# Redesigning a minibinder against a GIY-YIG nuclease family protein

The target is a protein of the GIY-YIG nuclease family, and the sequence used here may represent just one of its domains.

Target sequence: MENLTNNDDPKYKSLQDEVAKLKAQLAELDEKEASLDYRENHSTAGYVYIISNIGAFGKNVFKIGVTRRLEPLTRIKELSSASVPFSFDVHALIFSDDAYKLETDLHNYFDKYQVNKVNNRKEFFGITINQVKEALNKYYNQTFEFTEIPEAEEYRKSLELMQKN

The starting binder was an 88-residue helical miniprotein: SSEENKQKLIDIAFEKLEETLKLLEKDPSKIEKYSGNVQFYAQNLLVKDPGSEKLEKLIEIIKELAEKYDEMKEIYEEVMKLKREVNQ

Co-folded model of the target and the binder:
């Protein structure tokens, strides 16, 4: 008589809140990185990255960001070493002569799919990989490499270990 | 592959550096807008393709512009600072 339905379980809401907090922490790292880039380099050129973390955020959630680091994978490694349970997977790493404009165009294109609609500085979008490819083809006029299927090695291995029992 | 992606980034960076330097030689009024991009492309190439003769020639063009324009001098000094660090 007092049991709740599983679909409205308060635990499910609490888990969604923890994921939102994690996304906010990652956004703070992005703000710090942008501040450092401004002080070191006023270049419009940079890297646009498109990454996912299916173990932390589920399928069809992508982060679209920019970095002006000469070694852009170190930025993604830092995001992965934040308090996320699994590393980010890279879907695209695009060298652009105006990376902030490209990032802005992509963010505007996906505005209605933004996961955190309260804070526009949150750069996660509930979209499909095909939608990402379509937007890149619209706003980026060069050939780019794109990885559709994330490796997600740690996540897949964790699922295999759980299924053994 | 990671090595194929690195080579593609090298090729693009050379293309962009060459195009940008050609623009600045013809129209120096664009230096304020693009000198930061010159620095970014040159530093990317120093890290990814160290010892490149092609890059050495492009750095000489940067040096020639730096003798005439203060903004190019600033980025030339940063490029040469990184070049010395990479060669250690």
């Amino acid at each position: 008589m007092e049991n709740l339905t599983n679909n409205d379980d308060p635990k499910y809401k609490s888990l969604q809140d923890e994921v939102a907090k994690l996304k906010a922490q990652l956004a703070e790292l992005d703000e710090k990185e942008a501040s450092l880039d401004y002080r070191e380099n006023h270049s419009t050129a940079g890297y646009v990255y498109i990454i996912s973390n299916i173990g932390a955020f589920g399928k069809n959630v992508f982060k679209i960001g920019v970095t002006r680091r000469l070694e852009p994978l170190t930025r993604i490694k830092e995001l992965s070493s934040a308090s996320v349970p699994f590393s980010f997977d890279v879907h695209a790493l695009i060298f652009s002569d105006d990376a902030y404009k490209l990032e802005t165009d992509l963010h505007n294109y996906f505005d209605k799919y933004q996961v955190n609609k309260v804070n526009n500085r949150k750069e996660f979008f509930g979209i499909t990989i095909n939608q990402v490819k379509e937007a890149l083809n619209k706003y980026y006029n060069q050939t780019f490499e794109f990885t559709e299927i994330p490796e997600a090695e740690e996540y897949r291995k964790s699922l295999e270990l759980m299924q053994k029992n | 592959s990671s090595e194929e992606n690195k080579q593609k980034l090298i090729d693009i960076a050379f293309e962009k550096l060459e195009e940008t330097l050609k623009l600045l030689e013809k129209d120096p009024s664009k230096i304020e807008k693009y000198s930061g991009n010159v620095q970014f492309y040159a530093q990317n190439l120093l890290v990814k393709d160290p010892g490149s003769e092609k890059l050495e020639k492009l750095i000489e063009i940067i040096k020639e512009l730096a003798e005439k324009y203060d903004e190019m001098k600033e980025i030339y000094e940063e490029v040469m600072k990184l070049k010395r660090e990479v060669n250690q």

The site on the target included strand residues Gly46, Tyr47, Phe95, Phe144 and Glu145, loop residues around Ser43 to Ala45, Arg68 to Glu71 and Asp97, and a helical stretch at Tyr140 to Gln142. The binder faced it with its first two helices.

Every structure here was computed, and every statement about binding was inferred from those models without any measurement. Each variant was built on the best design up to that point, called the working design, and compared with it.

## 1. N37D

Predicted affinity decreased with N37D. In helix 2 of the binder, Asn37 had hydrogen bonded to the target's Ser43 and Thr44, and to the backbone of Thr44 and Ala45. Aspartate is nearly the same shape, but it cannot donate a side-chain hydrogen bond, and it brings a negative charge near the target's Asp97. Either could explain the result, though the variant gave no reliable docked model to check. The starting design was retained.

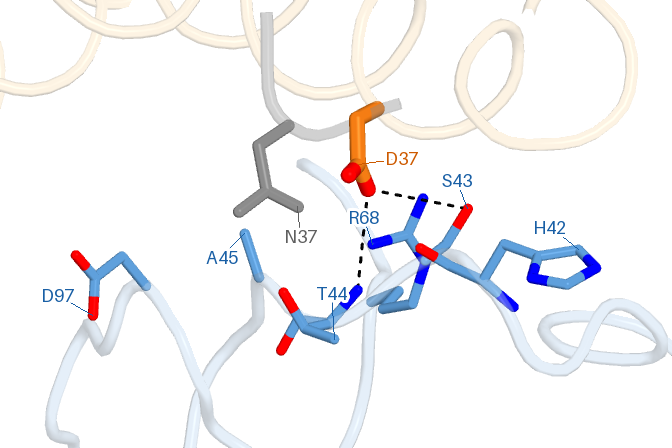
N37D beside target Ser43, Thr44, Ala45 and Asp97, with the old side chain gray, the new one orange and the target's residues blue. Here and below, any dashes link polar atoms that lie close in one sampled model; the discussion ignores those that don't recur across predictions.

## 2. F40L/Q43K

The F40L/Q43K variant came out behind in the prediction and was dropped. The binder's Phe40, in helix 2, had nestled among target Ala45, Gly46, Tyr47, Arg68, Leu70 and Phe95, while its Gln43 rested against Leu70. Leucine might fill that space less completely, and lysine put a charge near the target's Arg68 and Arg69. With both changes made together and the binding mode uncertain, neither could be blamed individually.

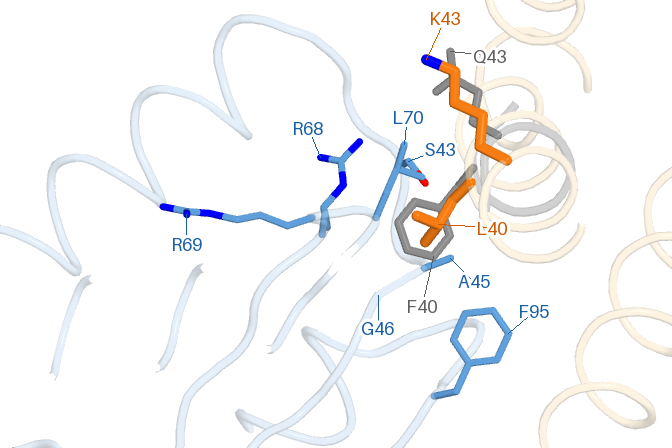
F40L/Q43K with target Ala45, Gly46, Arg68, Arg69, Leu70 and Phe95.

## 3. K16R

K16R was predicted to be harmless but brought no gain. Lys16, in binder helix 1, had formed a salt bridge with the target's Asp97. Arginine instead lay against target Phe95 and hydrogen bonded to its backbone, as well as to Tyr140 and Gln142. The new interactions apparently just offset the lost ion pair, and lysine stayed.

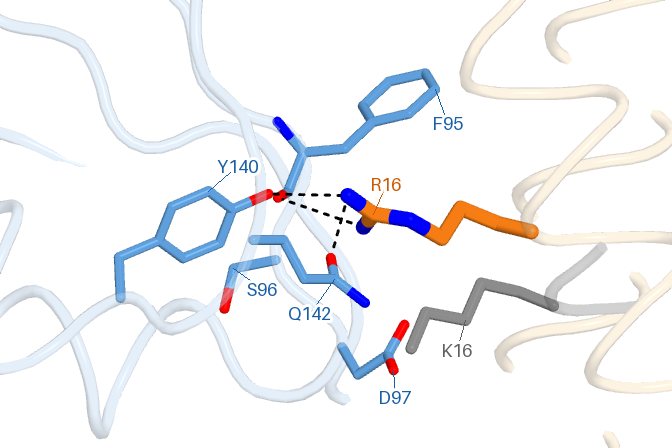
K16R near target Phe95, Asp97, Tyr140 and Gln142.

## 4. K8R/F40L

K8R/F40L was inferior by the score. Lys8, in binder helix 1, had only grazed the target's Glu145, and arginine preserved its charge. The variant could not be placed on the target with confidence. Since both variants containing F40L fell behind, losing the aromatic ring was the likelier cause, although that change was never tested alone. Neither change was kept.

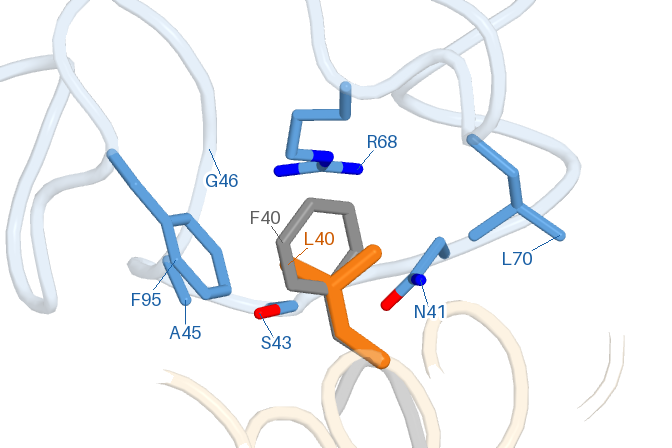
F40L, with the variant overlaid on the earlier design's pose, among target Ala45, Gly46, Arg68, Leu70 and Phe95.

## 5. N37W/Q43M

The pair N37W/Q43M lowered predicted affinity and was discarded. Tryptophan replaced the binder's small amide at the target's Ser43 to Ala45 loop with a bulky ring, which probably could not reproduce the hydrogen bonds there. Methionine seemed a reasonable neighbor for target Leu70, but its own effect was not isolated, and no dependable model of the complex emerged.

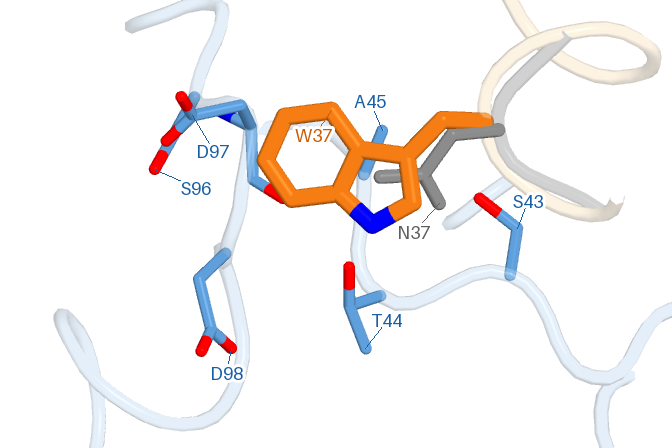
N37W, superimposed on the earlier design's pose, next to target Ser43, Thr44, Ala45 and Asp97.

## 6. N5A/S35G

Predicted affinity increased with N5A/S35G, which became the working design. Binder position 5, in helix 1, only brushed the target's Glu145 as either asparagine or alanine. Position 35, in helix 2, had no consistent contact with the target before or after. Alanine generally suits a helix better than asparagine does, but the contacts did not explain the gain or show which change supplied it.

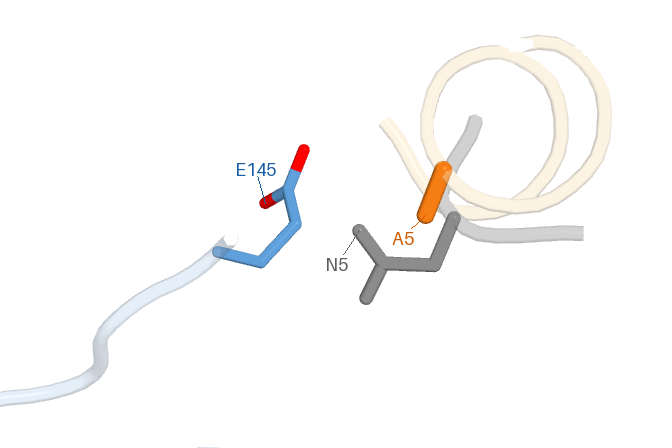
N5A alongside target Glu145.

## 7. F40Q

F40Q was predicted to be very harmful. This time the binder's Phe40 was changed alone, and the model no longer settled on a trustworthy pose. A flexible, polar glutamine is presumably a poor substitute for a broad ring lying among the target's Tyr47, Leu70 and Phe95. Phenylalanine remained in the working design.

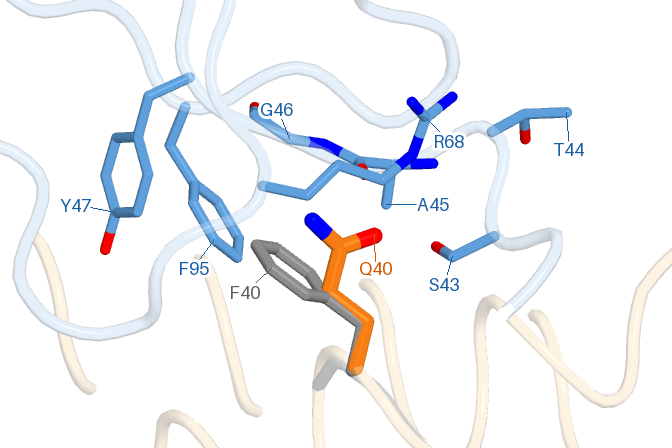
F40Q, placed on the earlier design's pose, with target Ala45, Gly46, Tyr47, Arg68 and Phe95.

## 8. K48L

With K48L the design came out behind in the prediction, so lysine was kept. Lys48, in binder helix 2, had hydrogen bonded to the target's Tyr47 and to the backbone of Leu70. Leucine made no lasting contact, and the binder's Phe40 also lost touch with Leu70. Despite the hydrophobic residues nearby, this position appeared to need a long side chain with a hydrogen-bond donor at its tip.

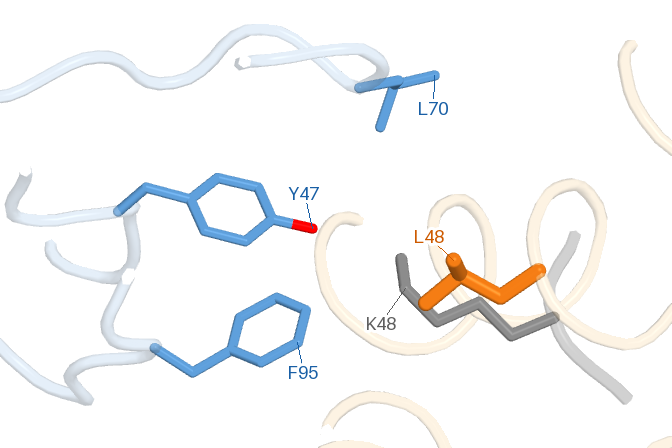
K48L near target Tyr47, Leu70 and Phe95.

## 9. A5V/F40V

A5V/F40V was far inferior by the score and was set aside, with no credible binding mode. The binder's Ala5 had been at the fringe, by target Glu145, whereas Phe40 had occupied the center of the interface. Valine is much shorter than phenylalanine, and its branching is unfavorable in helices. Given the other results at position 40, F40V was the main suspect, though A5V may have contributed.

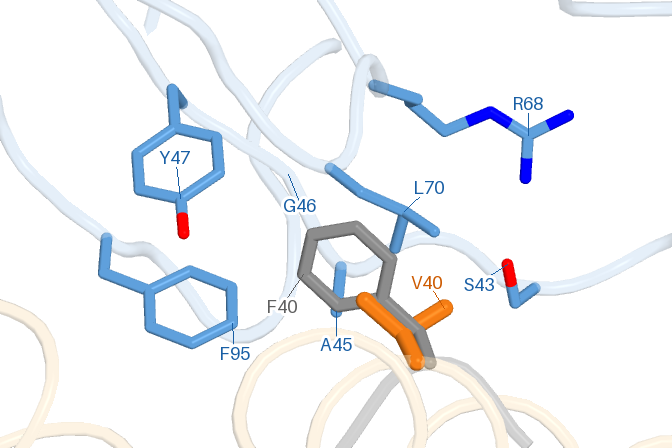
F40V amid target Ala45, Gly46, Tyr47, Arg68, Leu70 and Phe95.

## 10. Y41T

Predicted affinity fell sharply with Y41T. Tyr41, in binder helix 2, had covered the target's Ala45, Phe95 and Asp97. Threonine retains a hydroxyl but has neither the reach nor the flat surface of the ring, so it probably left that patch uncovered. The variant's placement was too uncertain to confirm this, and tyrosine stayed.

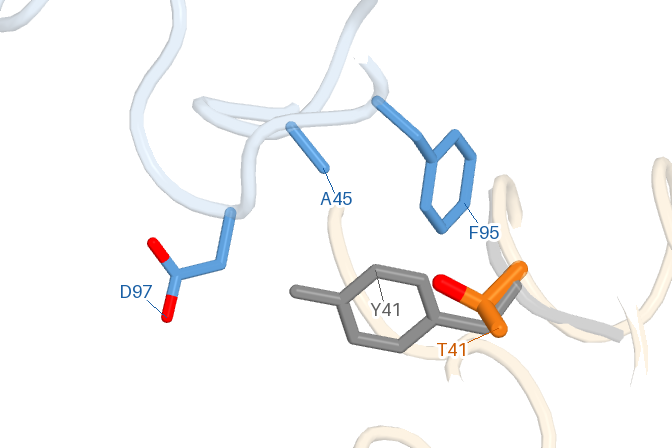
Y41T, mapped onto the earlier design's pose, facing target Ala45, Phe95 and Asp97.

## 11. A5R

A5R left predicted affinity essentially unchanged. Where the binder's Ala5 had skimmed target Glu145, arginine reached over to Leu93, and the binder's Lys8 now leaned against Glu145. Extra contact at this edge seemed to be worth little, perhaps because ordering a long, flexible side chain has its own cost. The working design kept alanine.

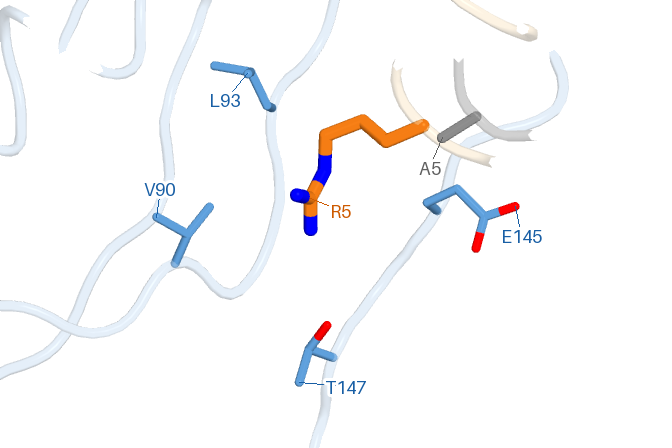
A5R with target Val90, Leu93, Glu145 and Thr147.

## 12. I12Y

I12Y came out ahead in the prediction and was carried forward. Ile12, in binder helix 1, had sat against the target's Phe95. Tyrosine maintained that contact and extended to target Gln142, both touching it and hydrogen bonding to it. A ring with a polar tip plausibly suited this boundary between hydrophobic and polar surface.

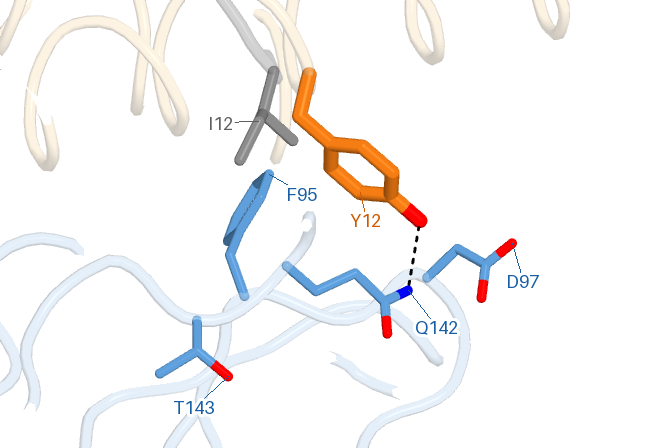
I12Y beside target Phe95, Asp97, Gln142 and Thr143.

## 13. A13V

A13V was predicted to be helpful and joined the working design. Binder position 13, in helix 1, touched the target's Phe95 with either residue, and valine's additional methyl groups probably made the fit snugger. The gain came even though the binder's Asn37 lost its hydrogen bond to the backbone of target Ala45.

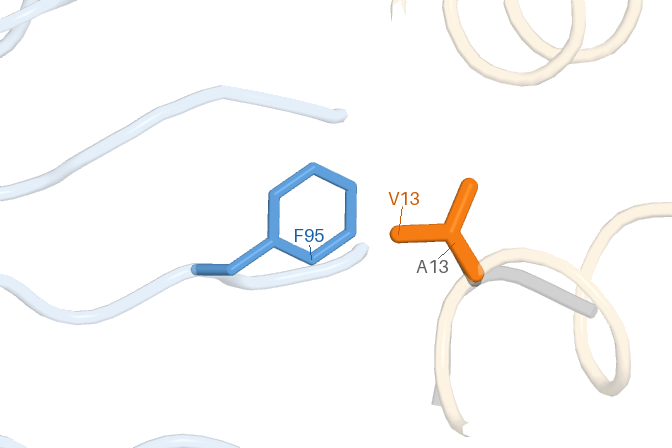
A13V against target Phe95.

## 14. G36I

G36I put the design far behind in the prediction and was rejected. Gly36, in binder helix 2, had made only glancing contact with the target's Asn41 and Ser43, and isoleucine just grazed Ser43. Next door, the binder's Asn37 lost its hydrogen bond to the backbone of target Thr44 and regained the one to Ala45. A branched side chain may have disturbed the helix's close approach to this loop, but such modest contact shifts did not fully explain so large a drop.

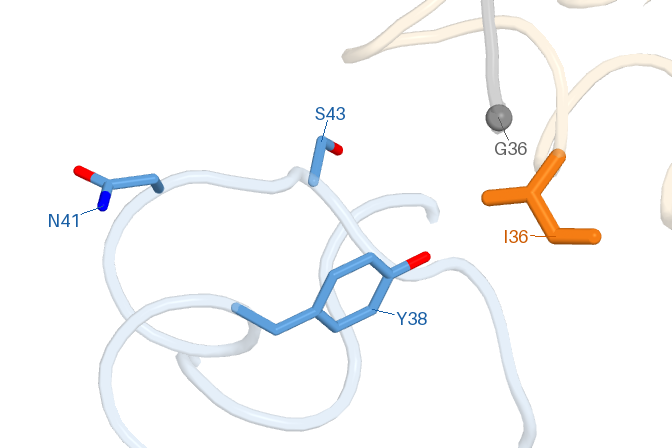
G36I near target Tyr38, Asn41 and Ser43.

## 15. Y12I/I75V

Y12I/I75V was superior by the score and became the working design. Binder position 12 returned to isoleucine, which now touched both target Phe95 and Gln142. Tyrosine had done the same, its earlier hydrogen bond no longer appearing in the working design. Position 75, in helix 4, stayed clear of the target, while the binder's Lys48 gained a salt bridge with target Glu71.

The gain could not be assigned to either change alone. Tyrosine had helped before Val13 arrived, so the preferred residue at position 12 may depend on its neighbors.

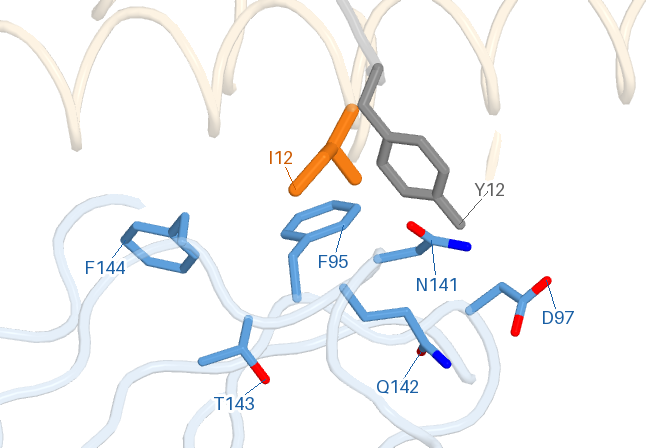
Y12I with target Phe95, Asp97, Gln142 and Phe144.

## The resulting design and what the target wants

The best design overall carried N5A/A13V/S35G/I75V relative to the start. It was far ahead of the starting design in the prediction, and its interface was modelled with confidence.

Final sequence: SSEEAKQKLIDIVFEKLEETLKLLEKDPSKIEKYGGNVQFYAQNLLVKDPGSEKLEKLIEIIKELAEKYDEMKEVYEEVMKLKREVNQ

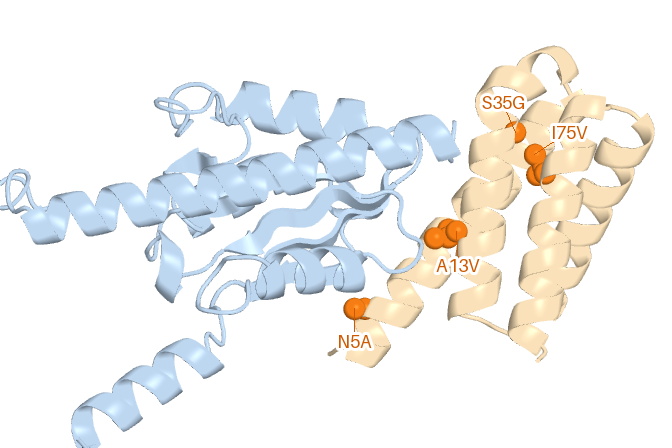
The whole final complex, with the target pale blue, the binder pale orange and the side chains that differ from the start as orange spheres.

The predictions favored a hydrophobic center built around the target's Phe95, Tyr47 and Leu70. Binder Phe40 and Tyr41 supplied large aromatic rings, while Leu9, Ile12 and Val13 closed around Phe95 from helix 1. Valine was preferred to alanine at position 13, and position 12 accommodated either isoleucine or tyrosine.

Around that center, the models favored well-placed polar groups: binder Asn37 at the target's Ser43 and Thr44, and Lys48 reaching the Leu70 backbone and Glu71. Position 16 accepted lysine, paired with target Asp97, or arginine with other partners. Binder Asn44 also hydrogen bonded to target Tyr47, but was never varied.

The predictions argued against smaller or polar replacements for binder Phe40 and Tyr41, an acid or probably a bulky ring at 37, a hydrophobic replacement for Lys48, and a branched side chain in place of Gly36.